# Nanobody design against ferrous iron transport protein A

The target was ferrous iron transport protein A from a Phycisphaerales bacterium.

Target sequence: MTEAPGLTTQHQATTRLTQLKRGQRGIVVEASLDASDAALLRAMGLCAAAKVRLCRAGEPCIVAVDCGCGGQCRIGLARPLAERIMVRVDN

Starting nanobody, numbered sequentially along the chain: EVQLVESGGGLVQPGGSLRLSCVGSGRIDDMDYMGWYRQAPGQEPEFLARIFSNGRTEYADSVKGRFTISRDLAKSTVYLQMDYLKPEDTAVYYCNAGKPRGQISAWGQGTQVTVSS

Every structure and binding effect described here was predicted by computation, not measured.

## Step 1: M31L/D32N

In the binder's CDR1, M31 lay against target M44, while D32 had no consistent contact. Binding-wise, the M31L/D32N variant was predicted to be improved, and it became the parent, the best design so far on which further replacements were made. Neither new residue touched the target consistently, so the contacts did not explain the gain.

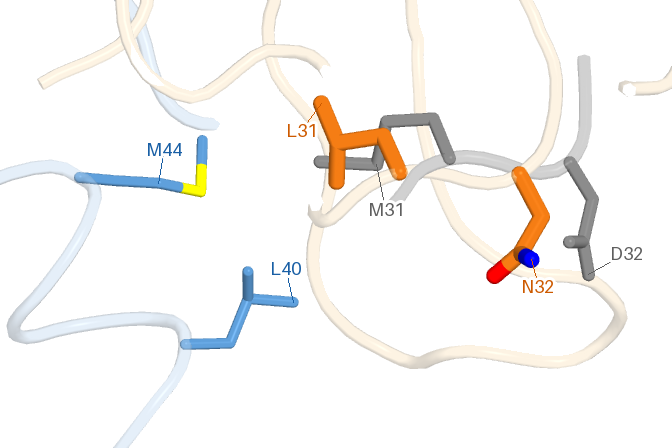
M31L/D32N near target L40 and M44, with old side chains in gray, new ones in orange and target residues in blue. Dashes in these pictures mark polar contacts in a single prediction; the text follows the consensus of the predictions, so the two can differ.

## Step 2: S105G

Binder S105, in CDR3, hydrogen-bonded to the backbone of target strand residue G76 through both its own backbone and its side chain. Swapped into the parent, S105G severely impaired predicted binding. No reliable binding mode emerged. Glycine lacks the hydroxyl and is more flexible, which may have loosened the pairing with the strand.

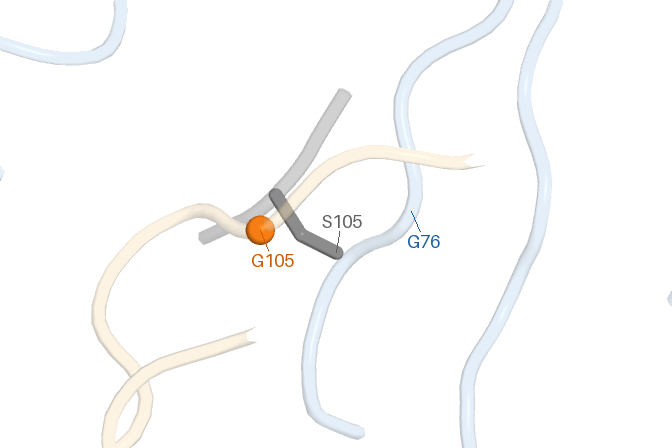
S105G with target G76.

## Step 3: S105K/A106S

These CDR3 replacements changed binder S105, bonded to target G76, and A106, which grazed target M44 and R74. If tested, the pair would be expected to come out far behind the parent. The complex could not be modelled with confidence. Losing the serine hydroxyl may have mattered, but the two effects could not be separated.

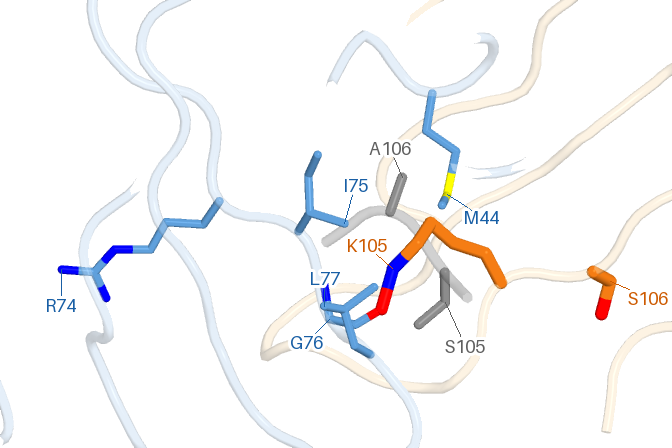
S105K/A106S with target M44, R74, I75, G76 and L77.

## Step 4: D30E/A106E

Binder D30, in CDR1, brushed target helix residues L40 and A43, and A106 brushed target M44 and R74. With D30E/A106E, the binder was predicted to bind much worse. Its placement became uncertain. One possibility was that a long, charged side chain at 106 fitted poorly so close to the paired backbones.

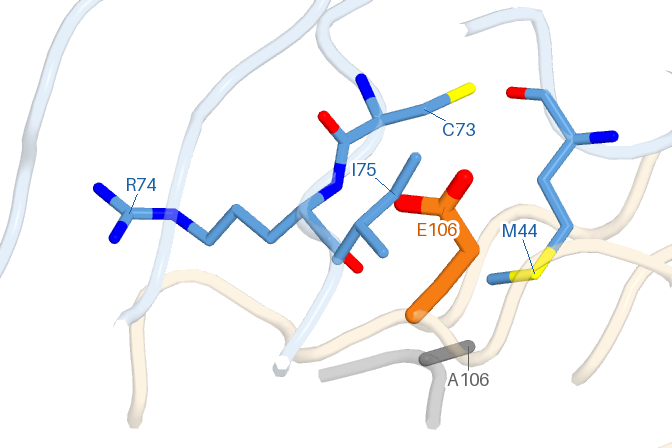
A106E laid onto the parent's pose, with target M44, C73, R74 and I75.

## Step 5: R27K/S105K

Binder R27, in CDR1, rested on target A43, while S105 was bonded to target G76. Given R27K/S105K, the model expected greatly diminished binding. It found no convincing arrangement of the chains. Position 27 kept its charge, and the replacement shared with step 3, S105K, was the likelier cause.

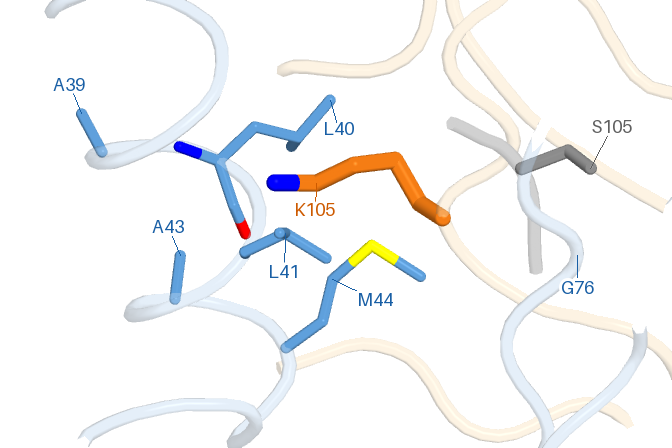
S105K laid onto the parent's pose, with target residues including L40, M44 and G76.

## Step 6: I104W

Binder I104, in CDR3, nestled among target D37, L40, L41, M44, L77 and L81, a mostly hydrophobic pocket. The I104W variant's predicted binding was badly impaired. Tryptophan kept target L40, L41, M44 and L81 and reached I75, but lost D37 and L77. Binder V2 gained contact with target M44, while the S105 side chain lost its bond to target G76. The large ring probably displaced the loop.

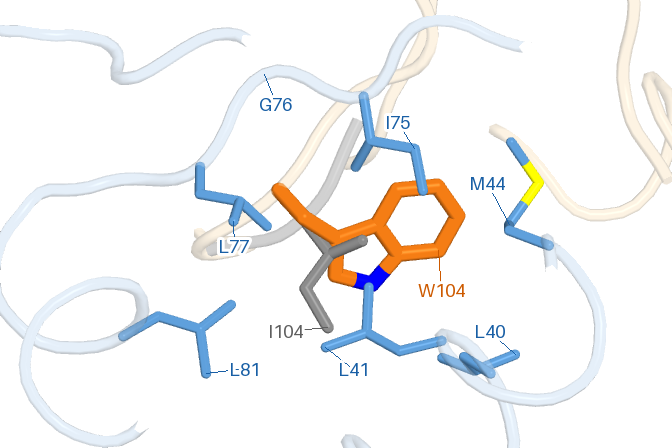
I104W among target L40, L41, M44, I75, G76, L77 and L81.

## Step 7: Q103N/I104L

In CDR3, binder Q103 paired its backbone with target A78 and lay against A78 and L81, while I104 filled the hydrophobic pocket. Introduced into the parent, Q103N/I104L sharply reduced predicted binding. No dependable complex was obtained. Although both replacements were conservative, a shorter amide and different branching may together have spoiled a close fit.

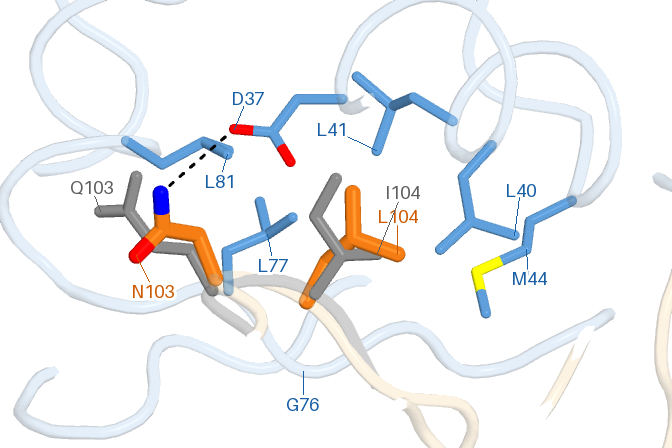
Q103N/I104L with target residues including L40, L41, M44 and L81.

## Step 8: S105H

This step put histidine in place of binder S105, the partner of target G76. The variant was projected to finish well behind the parent. Its position on the target was unresolved. An imidazole can form hydrogen bonds, but probably could not reproduce serine's short reach to the target backbone.

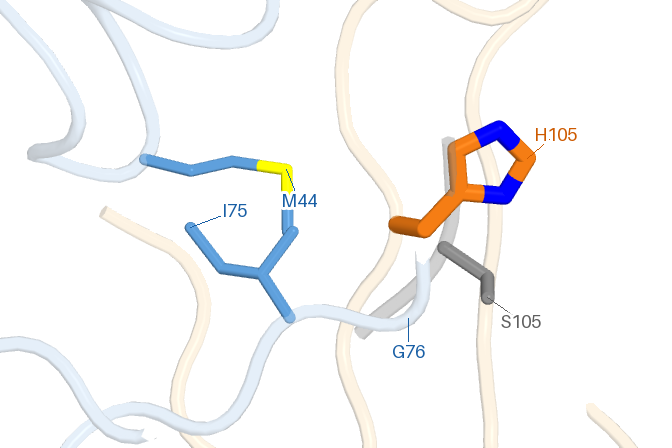
S105H laid onto the parent's pose, with target M44, I75 and G76.

## Step 9: R27L/S105A

Binder R27 touched target A43, and S105 was hydrogen-bonded to target G76. A binder given R27L/S105A would, by prediction, bind far worse. No trustworthy pose was found. Alanine is essentially serine without the hydroxyl, which suggested that small size alone was insufficient, although R27L may have contributed.

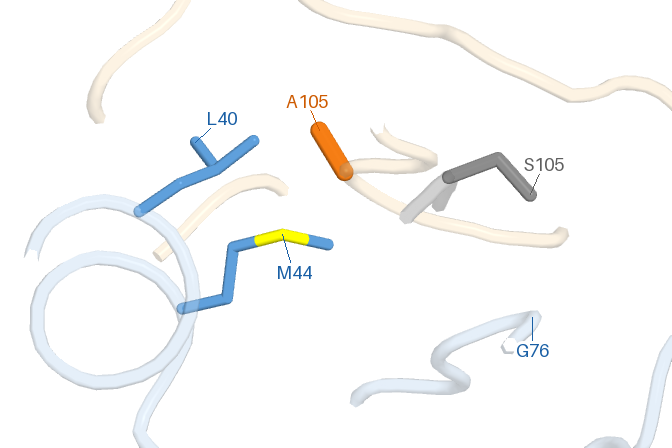
S105A laid onto the parent's pose, with target L40, M44 and G76.

## Step 10: K99R/S105Y

In CDR3, binder K99 only skimmed target L40, while S105 bonded to target G76. For K99R/S105Y, the model expected much weaker binding. It could not settle on a binding mode. K99R preserved the charge at a peripheral position, so suspicion fell mainly on the loss of serine.

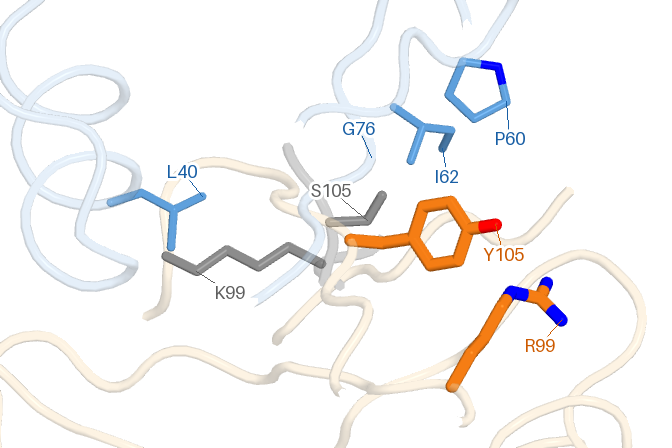
K99R/S105Y with target L40, P60, I62 and G76.

## Step 11: R101G/G102S

Neither R101 nor G102, in the binder's CDR3, touched the target consistently. In computed binding, the R101G/G102S variant was improved, and it became the parent. G101 made no lasting contact, S102 grazed target L40, and binder L31 now rested on target M44. The S105 side chain lost its bond to target G76, although the backbone pairing remained. Shifting the glycine may have let the loop turn more comfortably, but neither replacement was tried alone.

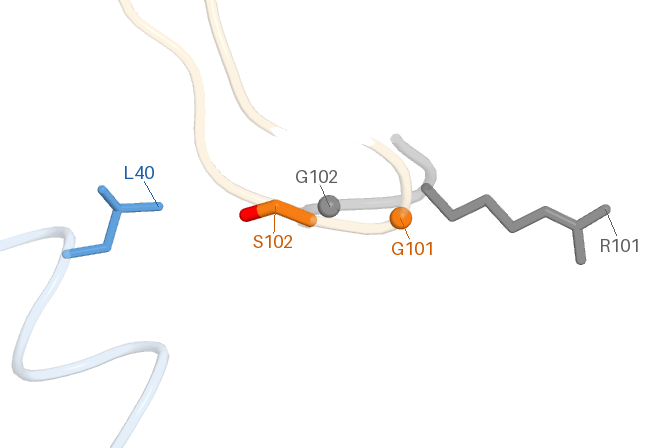
R101G/G102S near target L40.

## Step 12: D30L

In this parent, binder D30 in CDR1 had no persistent target contact. Swapped in, D30L boosted predicted binding, and the variant became the parent. Leucine packed against target L40, whose greasy side chain probably suited it better than a carboxylate. The gain came despite lost contacts between binder R27, L31 and I104 and target A43, M44 and L77, respectively.

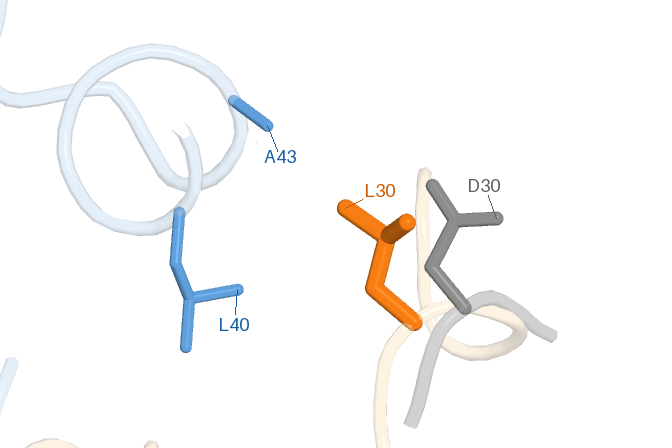
D30L with target L40 and A43.

## Step 13: L30V/I104L

Binder L30 covered target L40, and I104 sat among target D37, L40, L41, M44 and L81. If tested, L30V/I104L would be expected to trail the parent. V30 touched target L40 and A43, while L104 traded target M44 for L77. Binder V2 gained packing and a backbone hydrogen bond with target M44. Both replaced positions stayed hydrophobic, so side-chain shape probably mattered at one or both.

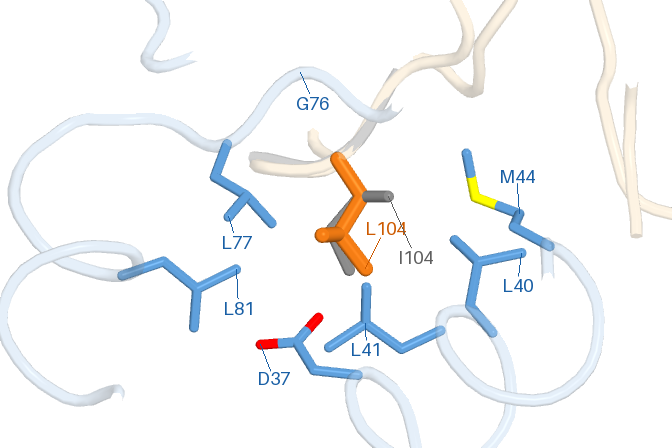
I104L among target D37, L40, L41, M44, G76, L77 and L81.

## Step 14: S105R

Binder S105 now held target G76 through its backbone alone. With S105R, the binder was predicted to bind worse. Arginine kept that bond, and binder I104 regained target L77, but Q103 lost target L81. The long side chain added no contact of its own and may have nudged the neighboring loop residues.

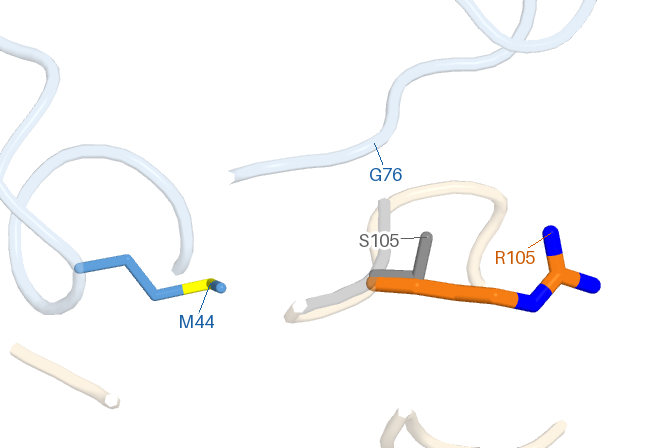
S105R with target M44 and G76.

## Step 15: L30R/S105Y

Binder L30 lay on target L40, and S105 paired with target G76. Given L30R/S105Y, the model expected severely diminished binding. R30 merely brushed target A39, L40 and A43. Y105 kept the backbone bond and packed on target P60 and G76, while binder I104 and W107 gained packing on target L77 and R74, respectively. Losing the leucine contact, the serine or both apparently outweighed these additions.

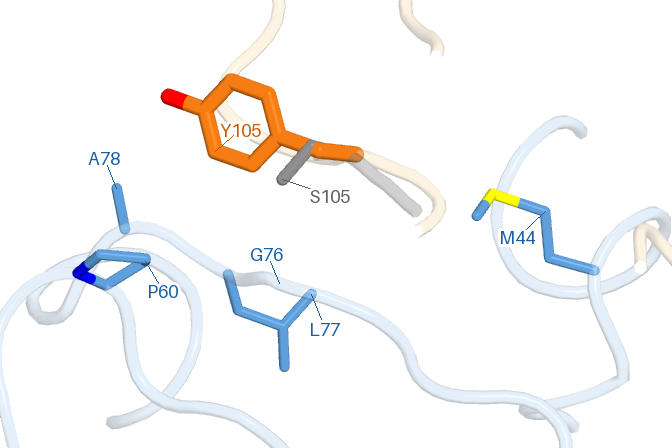
S105Y with target M44, P60, G76, L77 and A78.

## Step 16: S105K

Lysine alone replaced binder S105, the backbone partner of target G76. Binding-wise, the variant was predicted to be impaired. The backbone bond survived, and binder I104 and W107 gained packing on target L77 and R74, respectively, but Q103 lost target L81. Unlike in steps 3 and 5, lysine was compatible with a defined pose, perhaps because the newer parent was more forgiving.

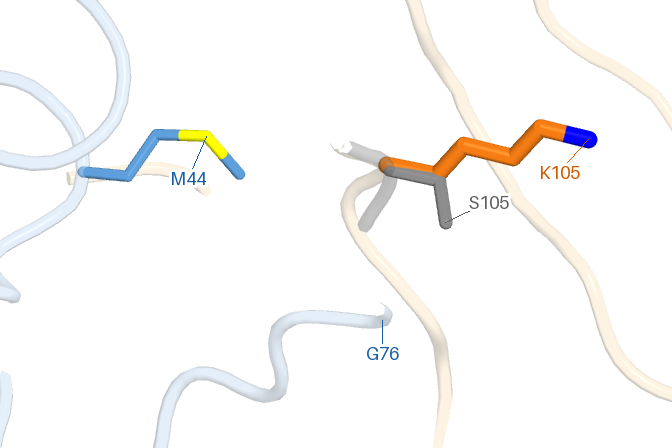
S105K with target M44 and G76.

## Step 17: Q103I/S105V

Binder Q103 bonded to target A78 and leaned on A78 and L81, while S105 paired with target G76. Placed in the parent, Q103I/S105V heavily impaired predicted binding. The binder could not be positioned reliably. Branched, nonpolar side chains on both sides of I104 may have disturbed the loop's fit.

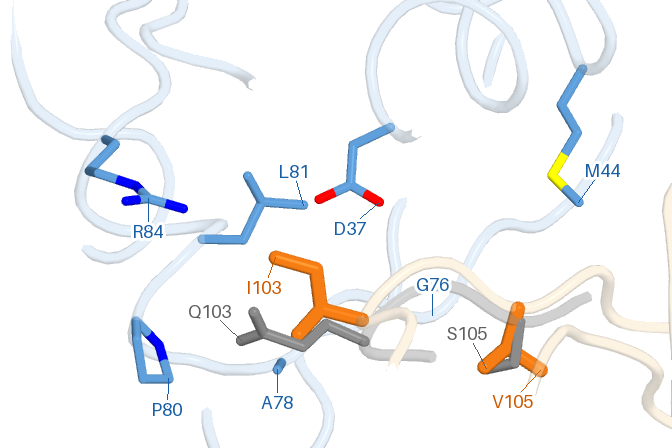
Q103I/S105V with target residues including G76, A78, P80 and L81.

## Step 18: L30Y/Q103I

Binder L30 contacted target L40, while Q103 packed on target A78 and L81 and shared a backbone bond with A78. The L30Y/Q103I variant was expected to come out far behind the parent. Y30 touched target L40 and A43, I103 kept all of glutamine's contacts, and binder I104 regained target L77. These contacts did not account for the loss.

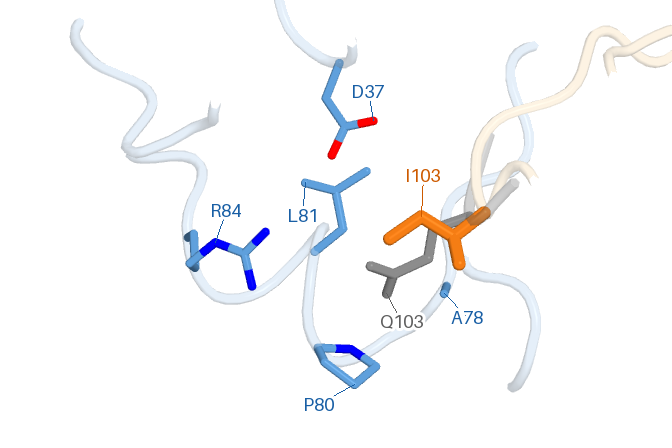
Q103I with target D37, A78, P80, L81 and R84.

## Step 19: S102R/S105I

In CDR3, binder S102 lightly touched target L40, and S105 paired with target G76. Given S102R/S105I, the binder was predicted to bind much worse. No credible complex formed in the model. The result fitted a preference for serine at 105, although arginine at 102 could also have disturbed the loop.

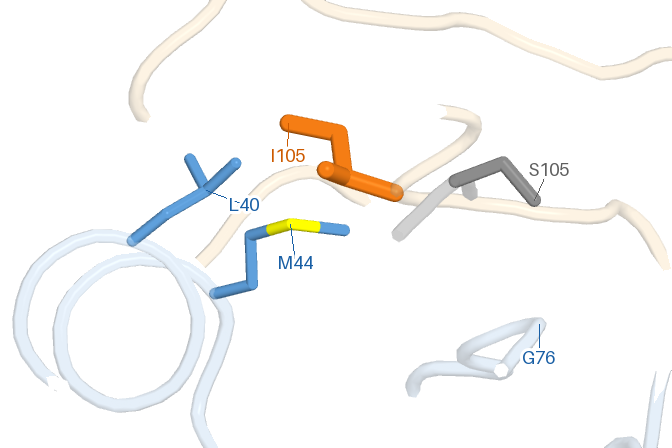
S105I laid onto the parent's pose, with target L40, M44 and G76.

## The resulting design

The best design came from step 12 and carried D30L/M31L/D32N/R101G/G102S. Its predicted binding was far better than that of the starting nanobody, and its interface was modelled with confidence.

Final sequence: EVQLVESGGGLVQPGGSLRLSCVGSGRIDLLNYMGWYRQAPGQEPEFLARIFSNGRTEYADSVKGRFTISRDLAKSTVYLQMDYLKPEDTAVYYCNAGKPGSQISAWGQGTQVTVSS

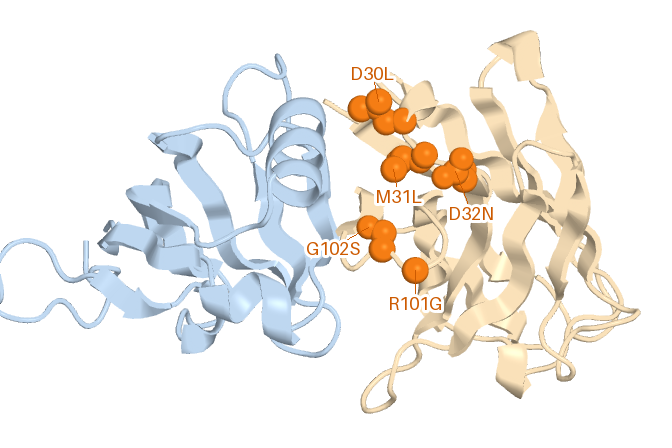
The final complex, with the target in pale blue, the binder in pale orange and side chains that differ from the start as orange spheres.

## What the target wants from a binder

The predictions favored an extended binder segment in which Q103, S105 and W107 formed backbone hydrogen bonds with target A78, G76 and R74, respectively. Between them, isoleucine at 104 filled the pocket of target D37, L40, L41, M44 and L81. Tryptophan there fared much worse, and leucine appeared only in losing pairs.

Serine was preferred at binder position 105. Every variant replacing it lost ground, whether the new residue was smaller, larger, charged or nonpolar. Its side-chain bond was absent from the best design, so that bond alone could not explain the preference. The predictions also favored keeping Q103 and A106, although both were changed only in pairs.

At binder position 30, leucine against target L40 beat aspartate, while valine, arginine and tyrosine each appeared in a losing pair. The L31/N32 and G101/S102 pairs helped with little direct contact.

Framework contacts completed the interface, but their importance was untested. Binder W107 packed on target P60 and I62, E44 formed a salt bridge with target R56, and P45 rested on that arginine. Binder E1 hydrogen-bonded to the backbones of target A43 and C69, and Q3 to that of target Q72.

Overall, the predictions favored preserving binder residues 103 to 107, avoiding extra bulk or charge at 104 to 106, and seeking gains in CDR1 and the preceding part of CDR3.